# Nanobody substitutions against a Rhizobacter Rap1a domain

The target is the Rap1a immunity protein domain-containing protein from Rhizobacter sp. Root404.

Target sequence: MHTNFDVESMIKNQIAAAIALLASNAVHAGFITGNELHDMYDKAPAHATAYVLGVFDTYATMRSCYVPSGVTGAQVSDVVRAFLKASPAVRHKPANELVRAISEEAWPCYGKKYEYPPYVPPK

Starting nanobody, numbered sequentially along the chain: QVQLQESGGGLVQPGGSLRLSCAASGSISRIISMGWYRQAPGKQRELVAAILLDDITNYADSVKGRFTISRDNAKNTVYLQMNSLKPEDTAVYYCTAKLNLDSPRYWGQGTQVTVSS

In silico complex, binder last:
């Protein structure tokens, strides 16, 4: 009686622990990779553009970064697509991180609300 | 490892012109971005101009129409043509390059540009 109840409790605890680990991973930022975004540009380009612009708007707002007058959403998406095409070695990384890195390379947060820290060359 | 070597700095009168060059050497398979930053005494380093993939360019507002960035991919060299120079353009100009999105940014040692009458 006690042993059967203890075994059932141990099984439930193991299942709960496994679910908690999966839930931990589900809270992980970056639901898609650069590979998936790159493929999405071929298969569903409007969805890829919408994803990229969502990340870009969020990044620019959170950083309070200046984006020059005349930069369009289509231009942002085209730049991201070009960098992904040219950068196969990094596509396994989360797509949101790649969009941010590409955006910072193309339109750094210069002269607005966030001062760009000096880069020190690697030793 | 990548080394960047700037050249072409110097002293020039207001309204004059200079052309900076920066050659990248070392273990280079691809460069996704090259550009120029500058730092005046007592000020933060600021972007001047960058040239990216497909020759997409970005300029600081203070230099638009006066400065032109270009690149020779065969030589891994970036150029900055600086026209109509003003005293406020006086700074140390640093070349920069990035090989891919996850690589460190490389910097040159800098070249002094002085615009004074």
């Amino acid at each position: 009686m006690h042993t059967n109840f203890d075994v059932e409790s141990m099984i439930k605890n193991q299942i709960a622990a496994a679910i908690a680990l999966l839930a931990s991973n589900a809270v992980h930022a970056g639901f898609i990779t650069g590979n998936e975004l790159h493929d999405m540009y071929d298969k569903a380009p409007a969805h890829a553009t919408a994803y990229v612009l969502g990340v870009f708007d969020t990044y620019a707002t959170m950083r309070s970064c200046y984006v020059p007058s005349g930069v369009t959403g289509a231009q942002v998406s085209d730049v991201v697509r070009a960098f992904l095409k040219a950068s196969p070695a990094v596509r396994h990384k989360p797509a949101n991180e790649l969009v941010r890195a590409i955006s910072e390379e193309a339109w750094p947060c210069y002269g607005k609300k966030y001062e760009y820290p000096p880069y020190v060359p690697p030793k | 490892q990548v080394q960047l070597q700037e050249s072409g700095g110097g002293l020039v009168q207001p309204g004059g012109s200079l052309r900076l060059s920066c050659a990248a050497s070392g273990s280079i398979s691809r460069i996704i971005s090259m550009g120029w930053y500058r730092q005046a005494p007592g000020k933060q380093r600021e972007l001047v101009a960058a040239i990216l993939l497909d020759d997409i360019t970005n300029y600081a507002d203070s230099v638009k129409g006066r400065f032109t960035i270009s690149r020779d991919n065969a030589k891994n060299t970036v150029y900055l043509q600086m026209n109509s120079l003003k005293p406020e353009d006086t700074a140390v100009y640093y070349c920069t390059a990035k090989l891919n999105l996850d690589s460190p940014r490389y910097w040159g040692q800098g070249t002094q540009v002085t615009v004074s009458s």

All structures and binding outcomes here are a model's predictions, not measurements.

## S33T + L53P

What happens when the nanobody receives S33T in CDR1 and L53P in CDR2?

Predicted affinity rises sharply, and this variant becomes the current lead. T33 keeps serine's hydrogen bond to target E105 and, with an extra methyl group, also reaches target F83. P53 retains leucine's contacts with target F83 and A86 and adds A82. The nanobody shifts, bringing its D54 against A82 too. A closer fit to this nonpolar helix face may explain the gain, though neither substitution can be credited alone.

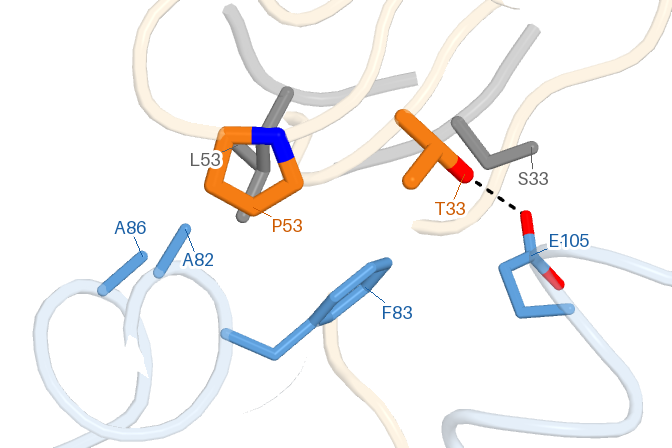
L53P and S33T beside target A82, F83, A86 and E105, with old side chains gray, new ones orange and target residues blue. Only one of the repeated predictions is pictured each time, with dashes for its possible hydrogen bonds; the description keeps to bonds found in a majority of the models.

## D54I + L101E

How does the current lead respond to D54I in CDR2 with L101E in CDR3?

The variant is far less likely to bind, by the model, and is dropped. It has no reliable placement on the target. In the lead, D54 touches target A82, while L101 nestles among target F83, V90, A101 and I102. Burying a charged glutamate in that hydrophobic patch would probably be costly, but D54I may contribute too.

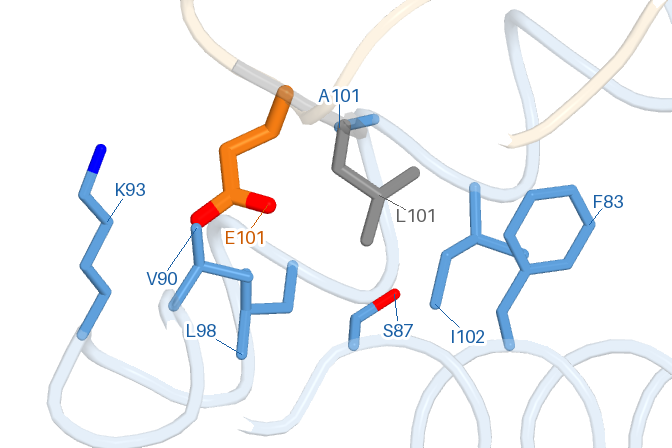
L101E overlaid on the earlier pose, among target F83, V90, A101 and I102.

## L52V

Does shortening a CDR2 leucine with L52V matter?

L52V is predicted to weaken binding, so leucine stays. L52 spans target F83 and A106, whereas valine reaches only F83. The nanobody's K98 gains a salt bridge to target E105, but this apparently cannot make up for the lost nonpolar contact.

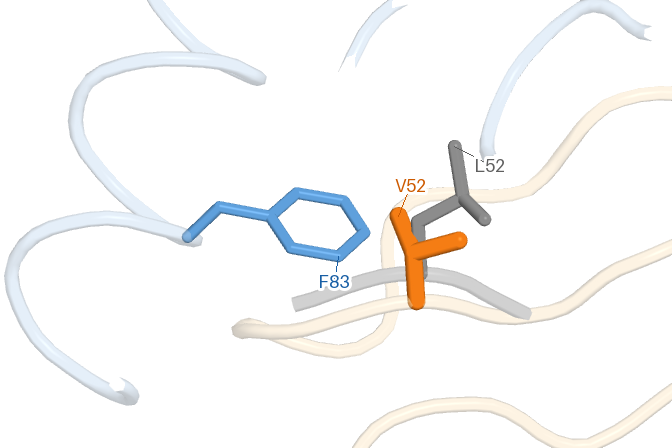
L52V beside target F83, with the old binder overlaid on the new pose.

## P53N

What does the polar substitution P53N do in CDR2?

Predicted affinity falls steeply, and the lead is unchanged. The model cannot dock this variant with confidence. Proline lies against target A82, F83 and A86, whose side chains offer an amide no hydrogen-bond partner. Asparagine also lacks the ring that may hold the loop in shape.

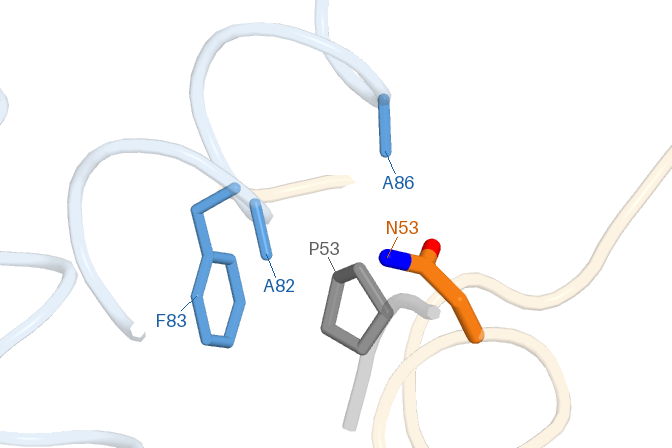
P53N overlaid on the earlier pose, facing target A82, F83 and A86.

## P53M

How does the longer, nonpolar side chain of P53M fare?

It scores far below the current lead and is rejected. Methionine still touches target F83 and A86 but loses A82. Elsewhere, the nanobody's D54 leaves target A82 and its L101 leaves target V90. Hydrophobicity alone seems insufficient: a long, flexible side chain may keep the surrounding loops from seating closely.

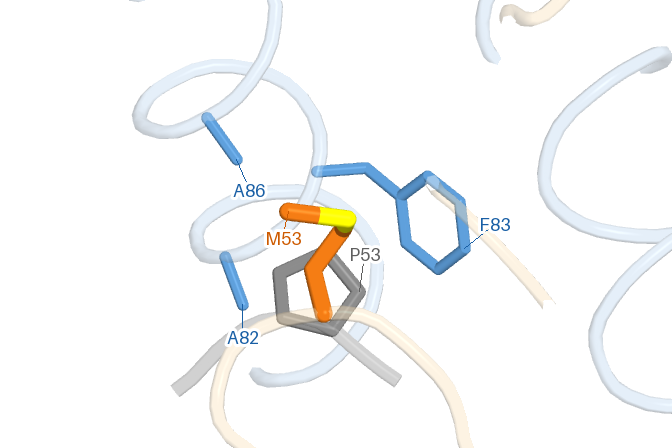
P53M beside target A82, F83 and A86.

## P53A

And what about the small side chain of P53A?

The model predicts weaker binding, though the drop is milder than with asparagine or methionine. Alanine keeps target A82 and F83 but misses A86, and the neighboring D54 loses its contact with A82. The site appears to prefer something compact and nonpolar, with proline covering more of it than alanine can. P53 remains.

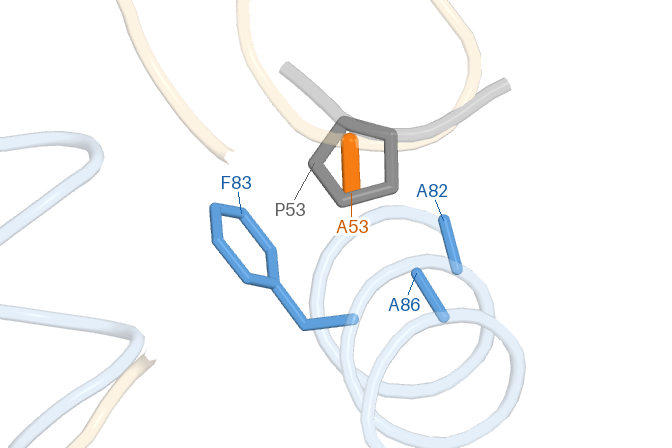
P53A beside target A82, F83 and A86.

## T33P + I56F

What follows from pairing T33P in CDR1 with I56F in CDR2?

Predicted affinity falls, and neither substitution is kept. P33 still touches target F83 but has no hydroxyl and loses both hydrogen bond and packing with target E105. F56 extends isoleucine's contact with target V79 to D78 and A82. The nanobody's K98 gains a salt bridge to E105, while its L101 loses target V90. The losses may outweigh the broader packing, but the two substitutions' effects cannot be separated.

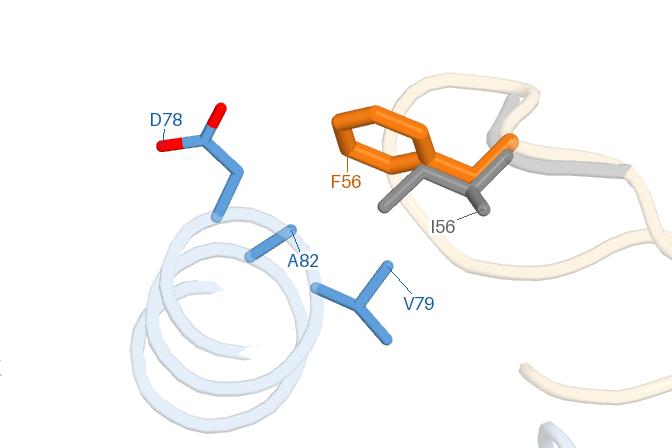
I56F beside target D78, V79 and A82, with the old binder overlaid on the new pose.

## I32L

Does exchanging one isomer for another, with I32L in CDR1, make a difference?

I32L is predicted to strengthen binding and joins the current lead. Isoleucine touches target F83 and A86, while leucine touches only F83, so the contacts do not explain the gain. Moving the branch point away from the backbone might suit the loop better.

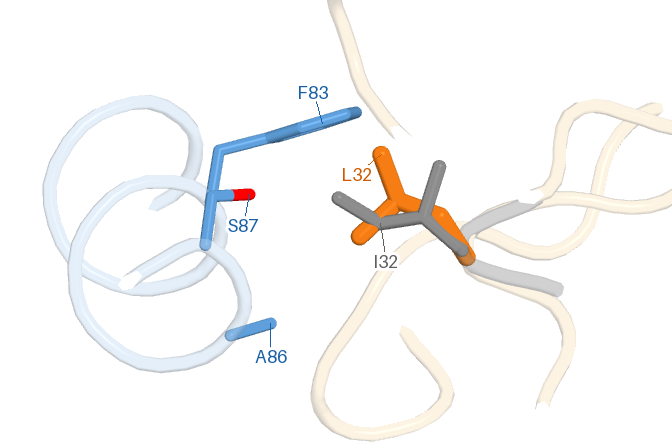
I32L near target F83, A86 and S87.

## D102E

What is the effect of lengthening an acidic CDR3 residue with D102E?

Predicted affinity is essentially unchanged, and the lead keeps aspartate. Both acids rest against target V90 and form a salt bridge with target K93. Glutamate adds packing against K93, but the charge pairing seems well served by either length.

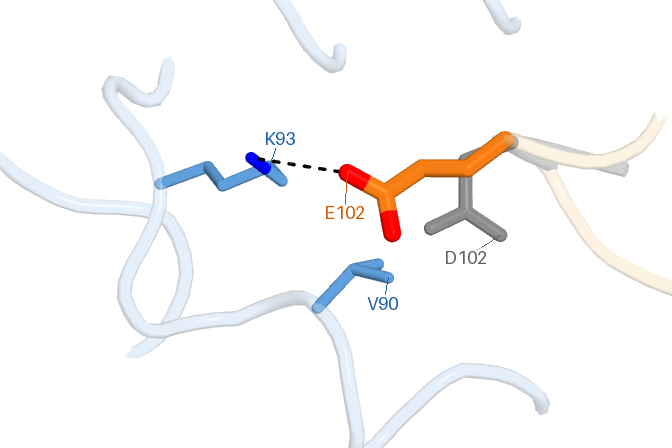
D102E beside target V90 and K93.

## T33S + P53L

With L32 in place, what happens when T33S + P53L restores two starting residues?

The variant scores far below the current lead and is discarded. S33 keeps the hydrogen bond to target E105 but loses target F83. L53 holds target F83 and A86 but loses A82. This mirrors the first variant and supports T33 and P53 as a pair, again without showing how much each contributes.

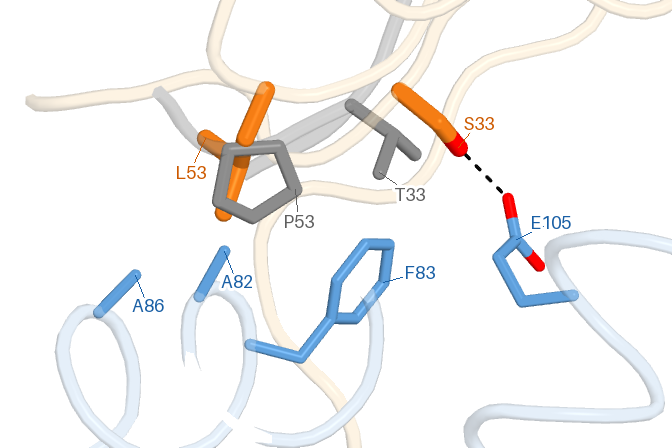
P53L and T33S beside target A82, F83, A86 and E105.

## L52Y + P53I

How does CDR2 respond to the adjacent substitutions L52Y + P53I?

Binding becomes much less likely in the model, so the lead stands. No dependable pose emerges. The lead's L52 and P53 together cover target A82, F83, A86 and A106. Tyrosine and isoleucine add bulk and remove proline's backbone constraint, which could spoil that fit, though either alone might be responsible.

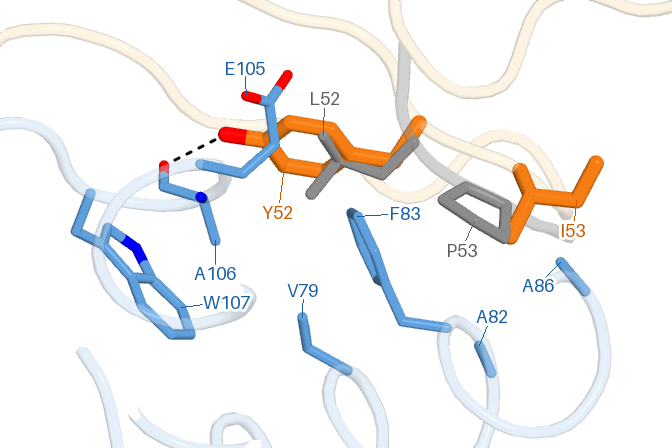
P53I and L52Y near target A82, F83, A86 and A106.

## L32H + L52V

What does L32H in CDR1 do together with L52V in CDR2?

The pair is predicted to weaken binding greatly and is not kept. H32 still touches target F83, while V52 keeps F83 but trades target A106 for V79. The nanobody moves: its I56, N58 and D61 gain contacts with target D78, W107 and S69, respectively. Meanwhile its T33 loses target F83, L47 loses target P108, and N58 loses its hydrogen bond to the target's A106 backbone. L52V is unfavorable alone, and the more polar histidine may add to the penalty.

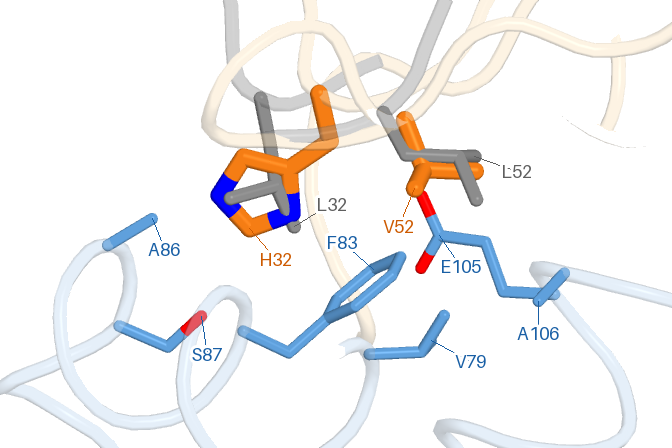
L52V and L32H near target V79, F83, A86 and A106.

## I56K + N58T

What comes of I56K + N58T, further along CDR2?

This variant scores above the current lead and replaces it. K56 extends isoleucine's contact with target V79 to D78 and A82, and its positive charge may suit D78, although no salt bridge is modelled. T58 preserves asparagine's hydrogen bond to the target's A106 backbone, packs against that residue and adds a hydrogen bond to target W107. Framework residues D61 and K64 gain hydrogen bonds to target S69, while the nanobody's D54 loses its packing on target A82. The added hydrogen bonds plausibly help, but neither substitution is tested alone.

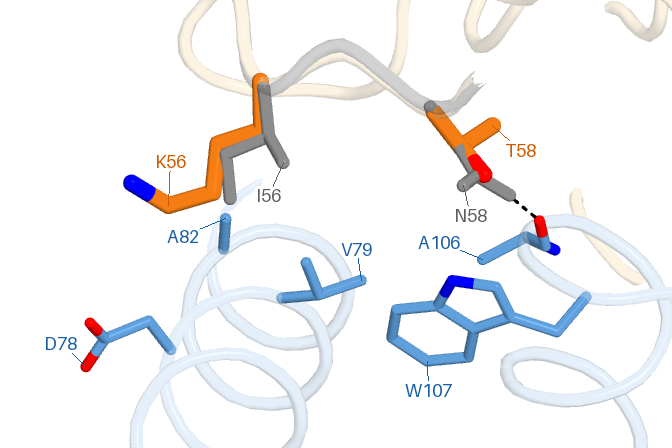
I56K and N58T beside target D78, V79, A82, A106 and W107, with the old binder overlaid on the new pose.

## D54E

Does the longer acid of D54E alter the picture in CDR2?

The variant scores about level with the current lead and is not adopted. Aspartate now only grazes target A82, and glutamate reaches far enough to rest against it. That contact alone appears to be worth little.

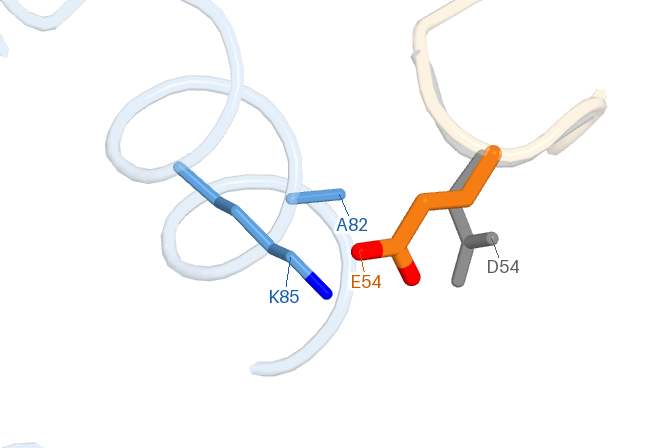
D54E near target A82 and K85.

## Y59F + D102E

What results from combining Y59F in CDR2 with D102E in CDR3?

Predicted affinity holds steady, and so does the lead. Tyrosine and phenylalanine both just brush target P68, suggesting that the hydroxyl contributes little. E102 again keeps target V90 and the salt bridge to target K93, adding packing against that lysine. The nanobody's R30 loses a hydrogen bond to the target's A86 backbone, with no evident net cost.

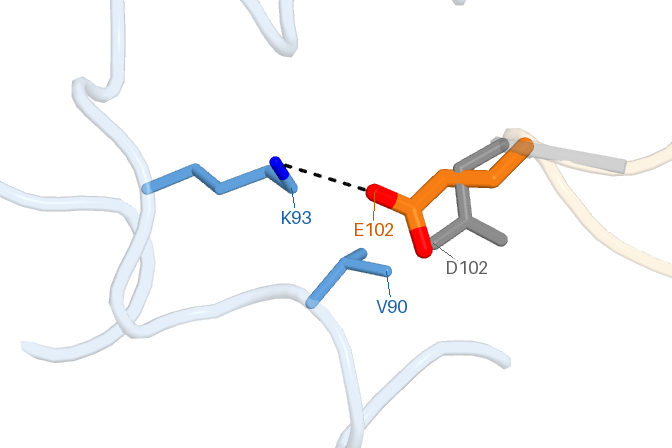
D102E beside target V90 and K93.

## L32R + P53F

How do the larger side chains of L32R in CDR1 and P53F in CDR2 fare?

Predicted affinity drops sharply, and both are rejected. The model finds no convincing arrangement of the complex. The lead's L32 and P53 both lie against target F83. Arginine would bring a charge to that nonpolar surface, and phenylalanine may crowd target A82 and A86, but their separate effects are unknown.

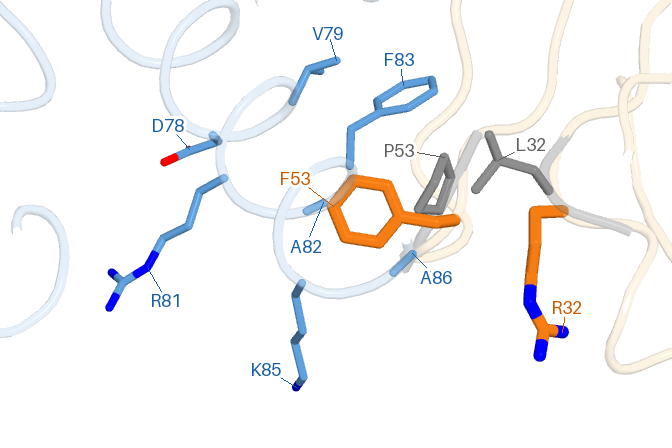
P53F and L32R overlaid on the earlier pose, near target A82, F83 and A86.

## P53D + D102G

What happens with P53D in CDR2 and D102G in CDR3?

This variant is much less likely to bind, according to the model, and is set aside. Its position on the target is uncertain. Aspartate would put a charge where proline meets target A82, F83 and A86. Glycine removes the side chain that touches target V90 and pairs with target K93. Either change could be harmful.

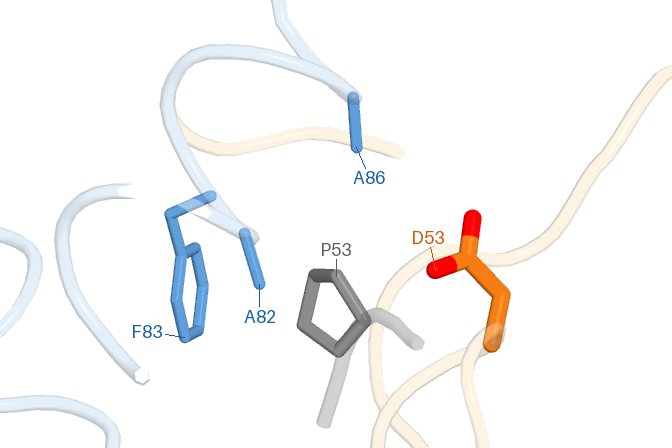
P53D overlaid on the earlier pose, facing target A82, F83 and A86.

## K98H + L101E

How does CDR3 respond to K98H + L101E?

The variant scores far below the current lead and is not carried forward. It yields no trustworthy pose. The lead's K98 makes only marginal contact with target E105, whereas its L101 sits among target F83, A101 and I102. Both variants containing L101E fare this way, which casts suspicion on a charge in that patch, although the substitution is never isolated.

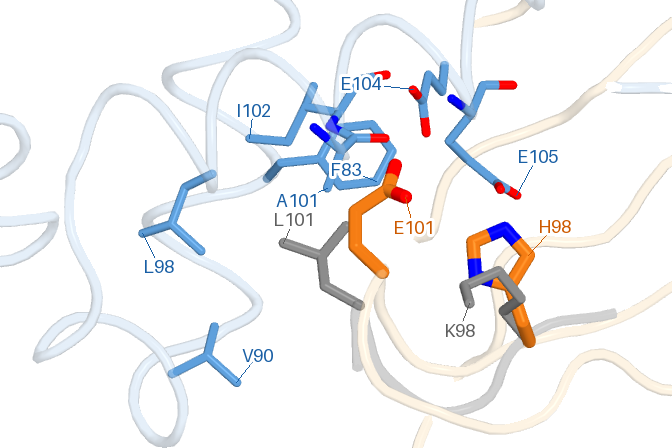
L101E and K98H overlaid on the earlier pose, near target F83, A101, I102 and E105.

## The resulting design

The best design carries I32L + S33T + L53P + I56K + N58T. It scores far above the starting nanobody, and its interface is predicted with confidence.

Final sequence: QVQLQESGGGLVQPGGSLRLSCAASGSISRILTMGWYRQAPGKQRELVAAILPDDKTTYADSVKGRFTISRDNAKNTVYLQMNSLKPEDTAVYYCTAKLNLDSPRYWGQGTQVTVSS

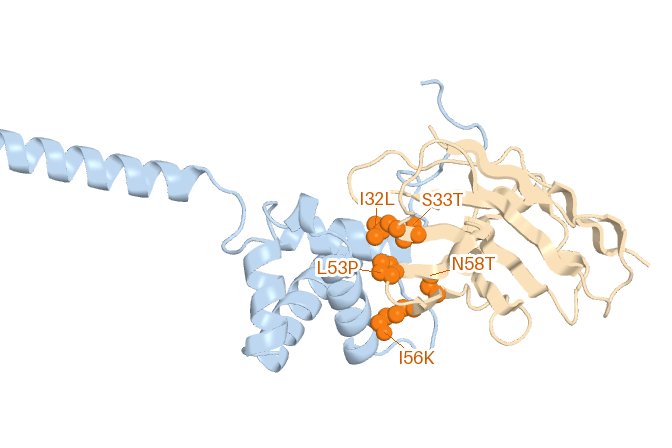
The whole final complex, with the target pale blue, the binder pale orange and side chains that differ from the start as orange spheres.

## What this target wants from a binder

The predictions favor a close nonpolar fit around target F83, supplied by the nanobody's L32, T33, L52, P53 and L101. Position 53 is especially selective: proline covers target A82, F83 and A86 and outscores every single replacement tried. Position 52 favors leucine, long enough to reach target A106, over valine, and position 32 favors leucine over isoleucine. The nanobody's L101 also covers target A101 and I102 and appears best left hydrophobic.

Around this core, the model favors matched polar partners. The nanobody's T33 hydrogen-bonds to target E105, its R105 forms a salt bridge with that glutamate, and either acid at its position 102 pairs with target K93. K56 and T58 are favored together, with lysine lying along target D78, V79 and A82 and threonine hydrogen-bonding to target A106 and W107. Framework residues E46, L47, D61 and K64 extend the interface to target loops around Y110 and S69. Conservative substitutions at nanobody positions 54 and 59 appear neutral.

The predictions argue against replacing the nanobody's P53 or shortening its L52 and, less directly, against placing charged or bulky side chains beside target F83. Extra contacts at the edge are not predicted to make up for a disturbed core.